# Side-chain replacements in a minibinder against a DUF4878 lipoprotein

The site on this DUF4878 domain-containing lipoprotein from Arcobacteraceae presented a mixed chemical problem. Leucine, methionine and phenylalanine side chains lay among lysines, arginine and acidic residues, so a binder had to cover nonpolar surface without stranding charges away from water or a partner.

Target sequence: MKTTIKVSILALSSAILFTACGGESPKDATEKFYNSLKNGDVATFKKYSTDSTQRLMGLTFTMGCFDKDLKQENELSACMKTIFKDLNSFKVVDVKENSKVNATVIVEEKTKDNVKNNILELEKLEDQWKVSINK

Starting 78-residue binder: MDEDDLLEDIQELEDVLRELYPDPKERKEQAEKFRKKLNFGNSTEPSLAALRALQEQAKDKEDAAKRLRKIKARYEDA

Predicted structure:
Amino acid sequence: MKTTIKVSILALSSAILFTACGGESPKDATEKFYNSLKNGDVATFKKYSTDSTQRLMGLTFTMGCFDKDLKQENELSACMKTIFKDLNSFKVVDVKENSKVNATVIVEEKTKDNVKNNILELEKLEDQWKVSINK
Amino acid sequence: MDEDDLLEDIQELEDVLRELYPDPKERKEQAEKFRKKLNFGNSTEPSLAALRALQEQAKDKEDAAKRLRKIKARYEDA
């Protein structure tokens, strides 16, 4: 009865493998990224974005908020909330893990007047999934 | 990217934008117009397009144009 042993081992191994594989999925990282922007959580935004994403989104923060000073983290936090306040909700609707270190995530974004799907690329760097905008 | 590096990048561009738009009322209007163009998740492409438009607006201001060229080079792959 090799099948019975495999089922028992798979059940235990699945729990262990989830823990041993680093915990967070591309979906989880994408949700952390979007929530960080909506909440103005600068530290979480940086944790879940590549350096290139941070630099490119710096343009967005500056262009969307240059009527304000952006010299301190709390001012950047307020800017994030201002820019993303019109994003009423988001939902991860598809995940394609292209490899162990690359994923494509499709996010449904709802504003007051619009629903749009967005395609995000993620990279796994140092065992951390991060949004990677500049491919 | 360190927190200081991101804020430094932001401040560098902010300084140029304040030179190009010295009137606080105009800065508010331009920032509001930009925010209305955002598609979340694709938020960087409108920003890159805006940066290219600023280069054209600054062409008669040699110092601002030079600074914008340096800033733009950081964000655009070859």

All structures and binding outcomes here were computed, and none was measured experimentally.

In the starting complex, binder helix 1 ran from target Lys46 and Arg55 toward the loop spanning Phe66 to Gln72. Helices 2 and 3 flanked target Met63, and helix 4 lay against Arg55, Leu56 and Leu59. Each mutant was made from, and compared with, the best design so far, called the parent.

## R18Q

The R18Q replacement in helix 1 was predicted to be neutral. Arg18 had formed a salt bridge with target Asp69 and a hydrogen bond to the Lys68 backbone, whereas glutamine found no lasting partner. Those bonds apparently contributed little, as is common where water competes for charged groups.

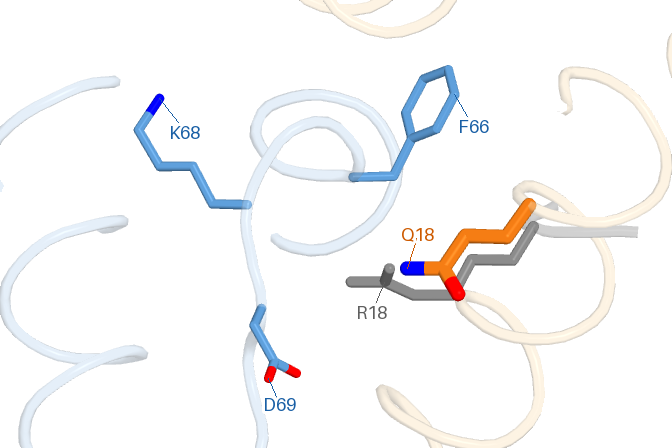
R18Q, with the old side chain in gray, the new one in orange, and target Phe66, Lys68 and Asp69 in blue. Only one of the repeated predictions is pictured each time, with dashes for its possible hydrogen bonds; the text counts only contacts that most of the models share.

## N42Y

N42Y, in the loop before helix 3, left the ranking about the same. Asn42 had only grazed target Asn118, while tyrosine reached target Leu120 and Ile133. The added nonpolar contact brought no evident advantage.

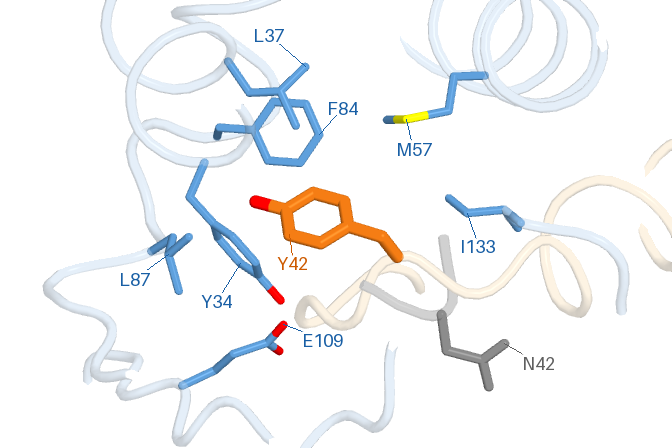
N42Y among target residues including Tyr34, Met57, Phe84 and Ile133.

## E14K

Predicted affinity held steady with E14K in helix 1. The charge reversal removed an acid near target Asp69 and exchanged a hydrogen bond to the Leu70 backbone for bonds to the Phe66 and Lys68 backbones. Binder Arg18 lost its salt bridge, however, and the rearranged network seemed about equivalent to the old one.

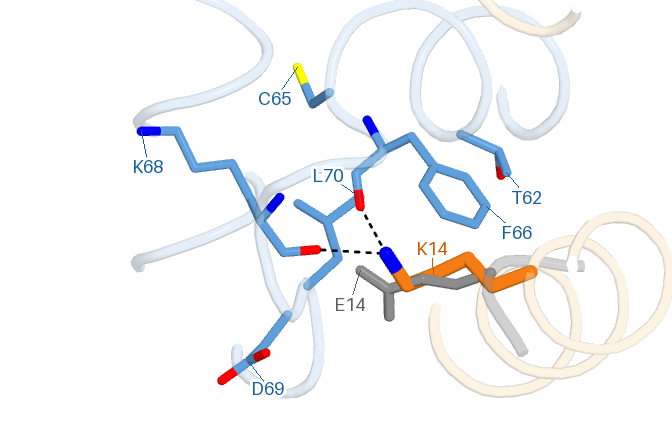
E14K beside target Phe66, Lys68, Asp69 and Leu70.

## Y21L and F40W

The paired loop replacements Y21L and F40W were computed to be neutral. Leu21 preserved the contact with target Phe66. Trp40 left the target patch of Phe84, Asp86, Leu87 and Thr111, lost the backbone hydrogen bond to Asn118, and rested on Asn114. Filling that patch with a ring therefore appeared dispensable.

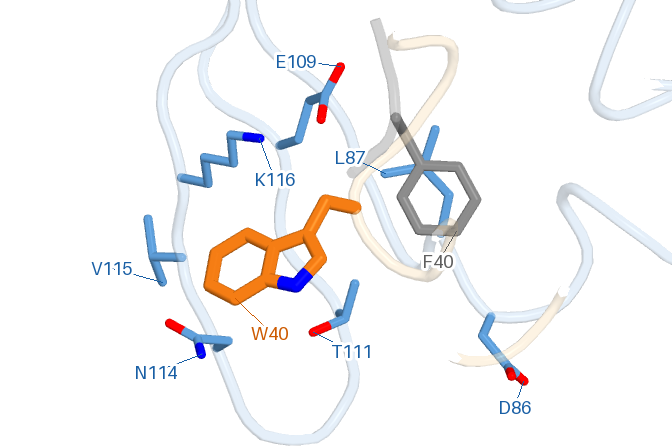
F40W with target Asp86, Leu87, Thr111 and Asn114.

## K28M

The helix 2 mutant K28M ranked level with the parent. Methionine lay against target Asp67, which lysine had scarcely reached, while binder Leu17 lost contact with target Met63. An acidic neighbor probably offered little to a nonpolar side chain.

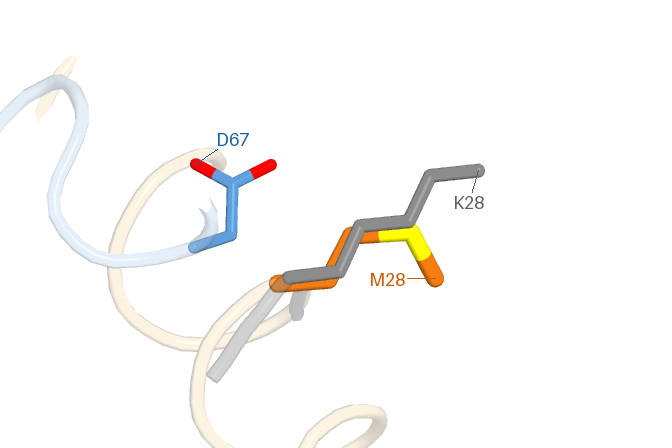
K28M next to target Asp67.

## R35Y

R35Y in helix 2 was predicted to be neutral. Tyrosine gave up arginine's hydrogen bond to the target Gly64 backbone and its contact with Thr82, but reached Thr60 and Met63. Elsewhere, the salt bridge between binder Asp9 and target Arg55 disappeared, so gains and losses may have cancelled.

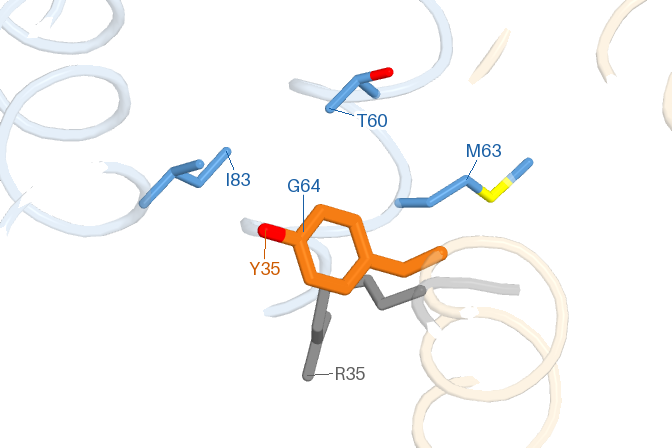
R35Y with target Thr60, Met63, Gly64 and Ile83, the old binder superimposed on the new pose.

## T44V

With T44V in helix 3, predicted affinity was essentially unchanged. Exchanging a hydroxyl for a methyl preserved the contact with target Ile133 but not Leu56, and binder Ser43 gained a hydrogen bond to target Thr60. The Thr44 hydroxyl did not seem essential.

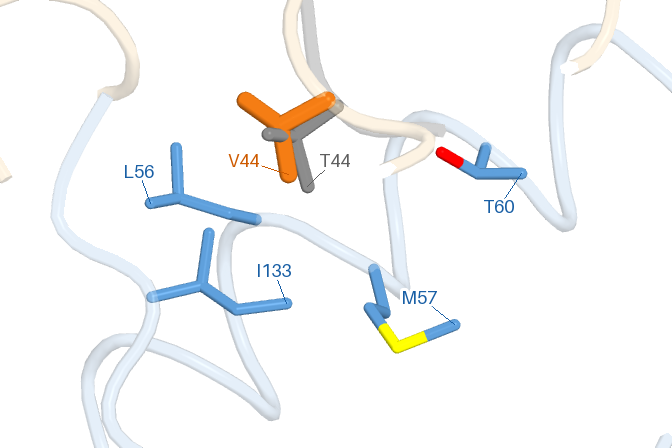
T44V near target Leu56, Met57, Thr60 and Ile133.

## E3I and A31L

Together, E3I near the N terminus and A31L in helix 2 were predicted to be deleterious. Ile3 replaced a like-charge approach to target Glu73 with packing, and Leu31 touched target Met63 and Phe66 where alanine had touched Gly64 and Phe66. Binder Asp2, Tyr21 and Arg27 lost their respective contacts with target Lys46, Phe66 and Asp67. The larger leucine may have disturbed a close fit against the target loop, but neither replacement was tested alone.

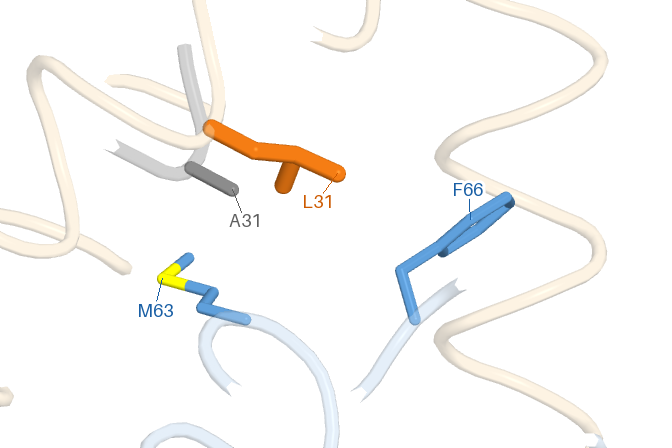
A31L with target Met63 and Phe66, the old binder overlaid on the new pose.

## L51I

L51I in helix 3 made no appreciable difference to the ranking. Isoleucine settled against target Leu59, which leucine had only brushed, but the swap between isomers probably buried little extra surface. The starting design remained the parent.

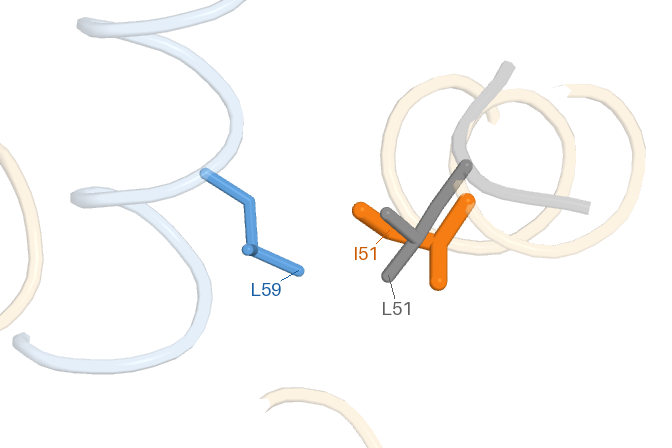
L51I beside target Leu59.

## A78L

Predicted affinity rose with A78L at the C terminus. Alanine had made no persistent contact, whereas leucine reached target Ser52, Arg55 and Leu56. It plausibly buried nonpolar surface on Leu56 and the aliphatic stem of Arg55, outweighing the loss of a backbone hydrogen bond between binder Asp2 and target Lys46. This mutant became the parent.

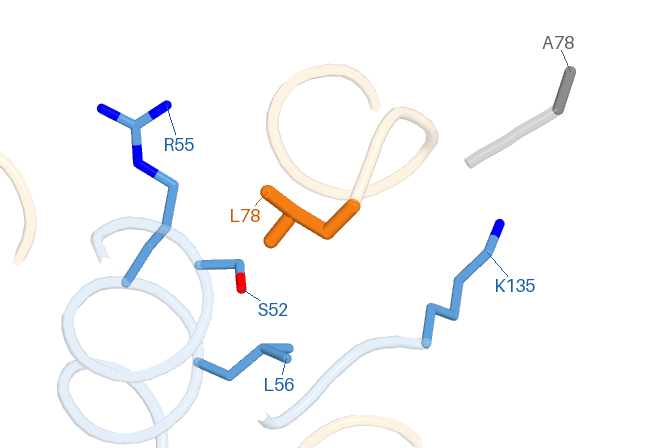
A78L with target Ser52, Arg55, Leu56 and Lys135, the old binder superimposed on the new pose.

## L7M

The helix 1 replacement L7M was computed to be neutral. Methionine retained leucine's contacts with target Gln72 and Leu76 and added Lys71, suggesting that either nonpolar side chain covered this surface adequately.

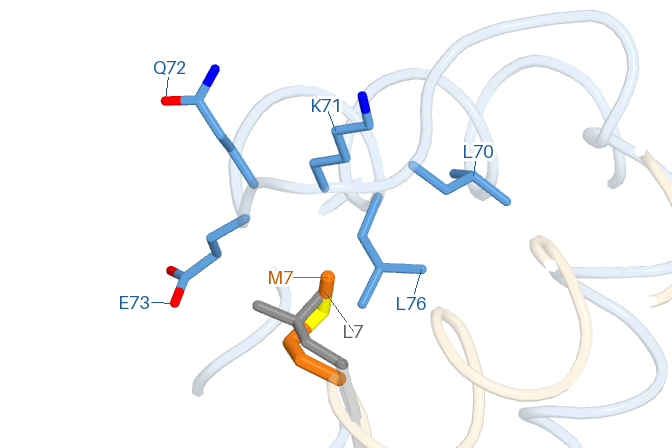
L7M near target Lys71, Gln72 and Leu76.

## F40S and S47A

Combining F40S in the loop with S47A in helix 3 was predicted to be beneficial. Ser40 abandoned the ring's packing around target Phe84 and Leu87 and hydrogen-bonded to Glu109, while binder Asn42 gained a hydrogen bond to target Asn118. Ala47 stayed against target Leu59 and replaced a hydrogen bond to Thr60 with packing.

A small polar residue may have seated the loop better on the target strands, and a methyl may have suited the surface around target Leu59. Their separate contributions were unresolved, and both were carried into the new parent alongside A78L.

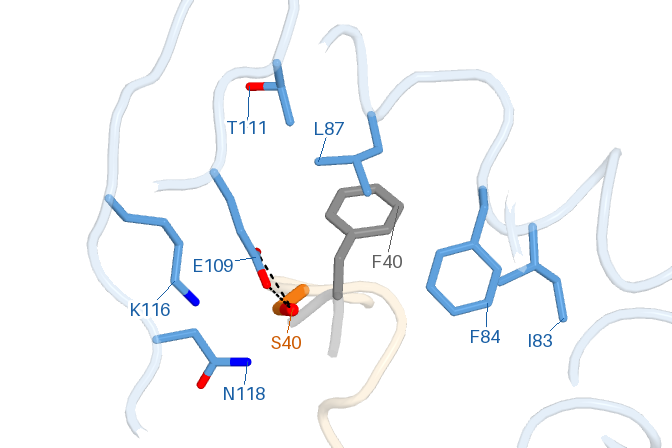
F40S with target Phe84, Leu87, Glu109 and Asn118.

## L6M and Q11A

The helix 1 double mutant L6M and Q11A ranked alongside the parent. Met6 kept contact with target Phe45 and exchanged Leu76 for Gln54 and Gly58. Ala11 still touched target Lys71 but lacked glutamine's hydrogen bond to the Leu70 backbone, a loss that was apparently minor or compensated.

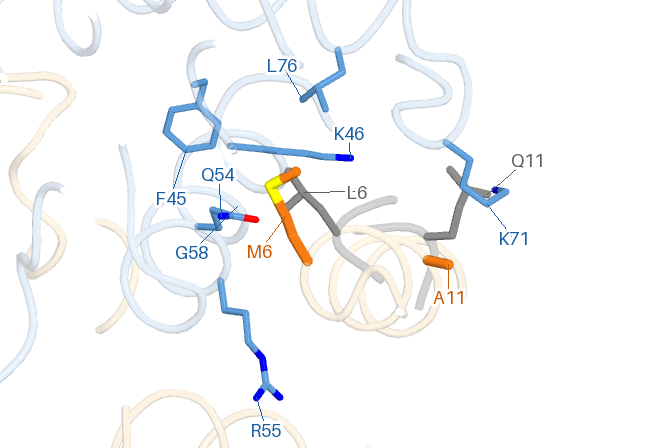
L6M and Q11A with target Phe45, Gln54, Gly58, Lys71 and Leu76.

## R74H and Y75F

R74H and Y75F, both in helix 4, were computed to be unfavorable together. His74 relieved a like-charge pairing with target Arg55 but also lost most of the packing against it. Phe75 retained target Arg55 and Leu59 and added Leu56, while binder Leu48 and Leu51 both withdrew from target Leu59. Lost packing may have outweighed any electrostatic relief, although the effect could not be assigned to either replacement.

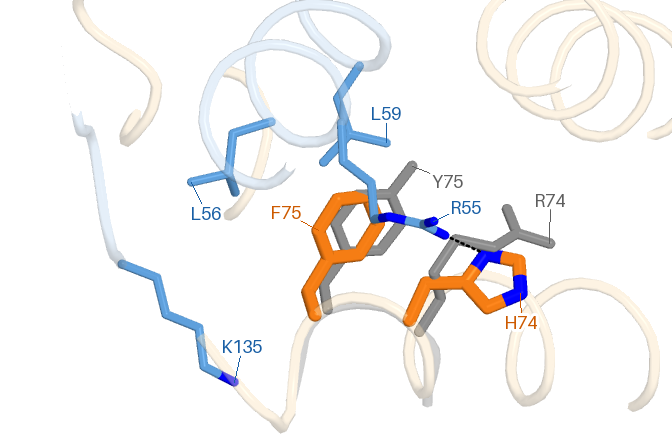
R74H and Y75F beside target Arg55, Leu56, Leu59 and Lys135.

## S40Y and A47S

With S40Y in the loop and A47S in helix 3, predicted affinity fell. Tyr40 returned a ring to target Phe84 and Leu87 at the cost of the Glu109 hydrogen bond, and Ser47 again bonded to target Thr60. This near reversal of the earlier pair supported the combination of Ser40 and Ala47, but still did not separate the positions.

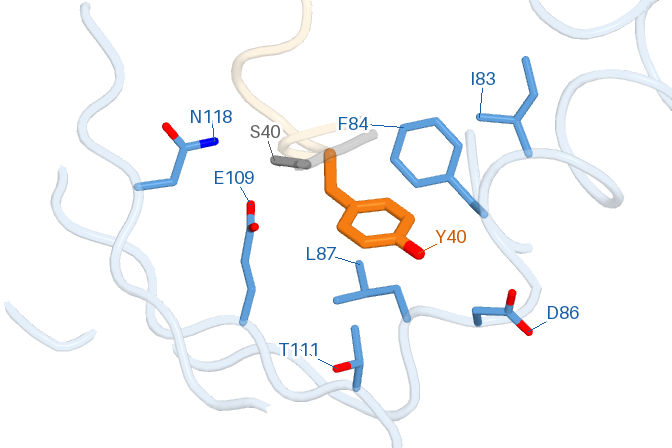
S40Y among target residues including Phe84, Leu87 and Glu109.

## Y21F

Y21F, in the loop after helix 1, was predicted to be neutral. Both rings lay against target Phe66, so the tyrosine hydroxyl appeared unnecessary, consistent with the tolerance of leucine in the earlier double mutant.

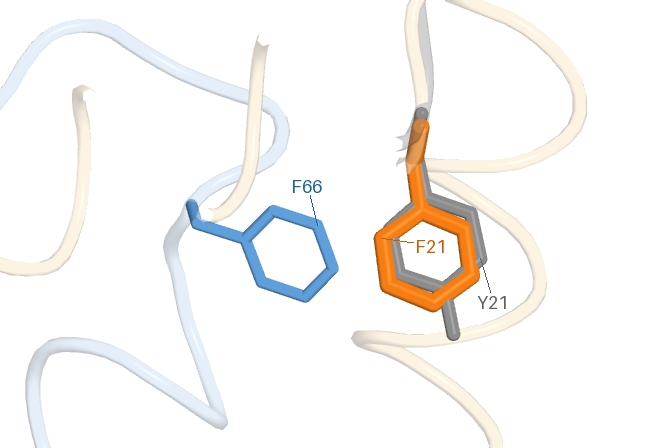
Y21F next to target Phe66.

## L6M

On its own, L6M left predicted affinity about where it was. Methionine kept target Phe45 and traded Leu76 for Gln54, Gly58 and Phe61. As in the double mutant, binder Asp4 gained a salt bridge to target Lys46, but binder Asp5 approached the like-charged target Asp51, and binder Met1 lost target Asp51 and Gln54. These shifts plausibly offset one another.

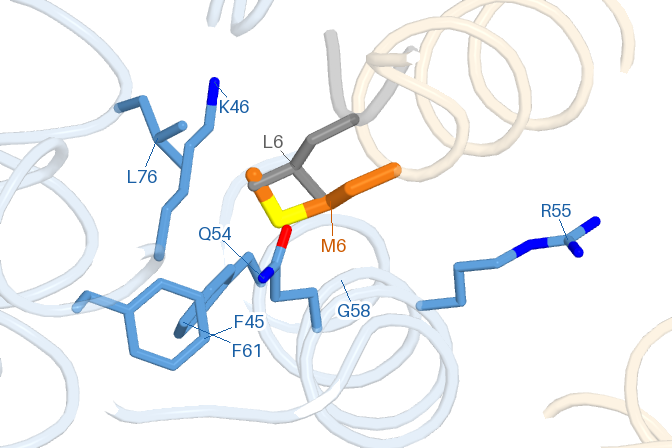
L6M with target Phe45, Gln54, Gly58, Phe61 and Leu76.

## The design carrying F40S, S47A and A78L

The best design contained F40S, S47A and A78L. It ranked far better than the starting binder, and its interface was predicted with confidence.

Final sequence: MDEDDLLEDIQELEDVLRELYPDPKERKEQAEKFRKKLNSGNSTEPALAALRALQEQAKDKEDAAKRLRKIKARYEDL

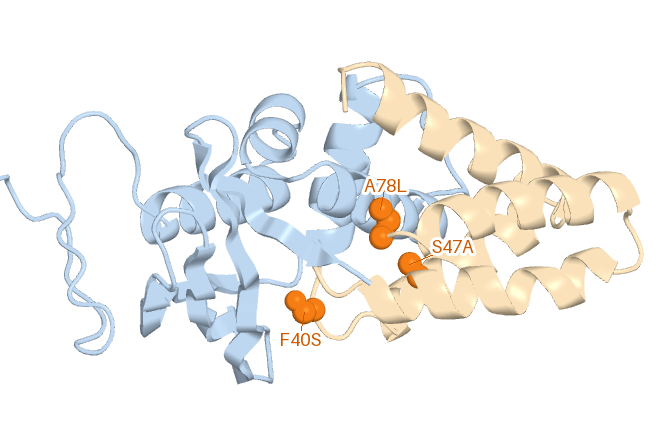
The final complex, with the target in pale blue, the binder in pale orange, and the side chains changed by F40S, S47A and A78L as orange spheres.

## What the predictions favored

The modelled interface rested on nonpolar coverage of target Leu56, Leu59, Met63 and Phe66, supplied by binder residues including Leu17, Tyr21, Phe34, Leu48, Leu51, Leu54 and Tyr75. Binder Leu6, Leu7 and Ile10 covered target Leu76. The predictions favored extending this coverage with a leucine at position 78, long enough to reach target Arg55 and Leu56. They also favored a small hydrogen-bonding residue at position 40, facing target Glu109, together with alanine at 47.

Binder positions 6, 7, 21, 44 and 51 accepted similar-sized nonpolar side chains, and altering the charge at 14, 18, 28 or 35 brought no predicted gain. The combinations to avoid, each tested only as a pair, were an aromatic residue at 40 with Ser47, Ile3 with Leu31, and His74 with Phe75.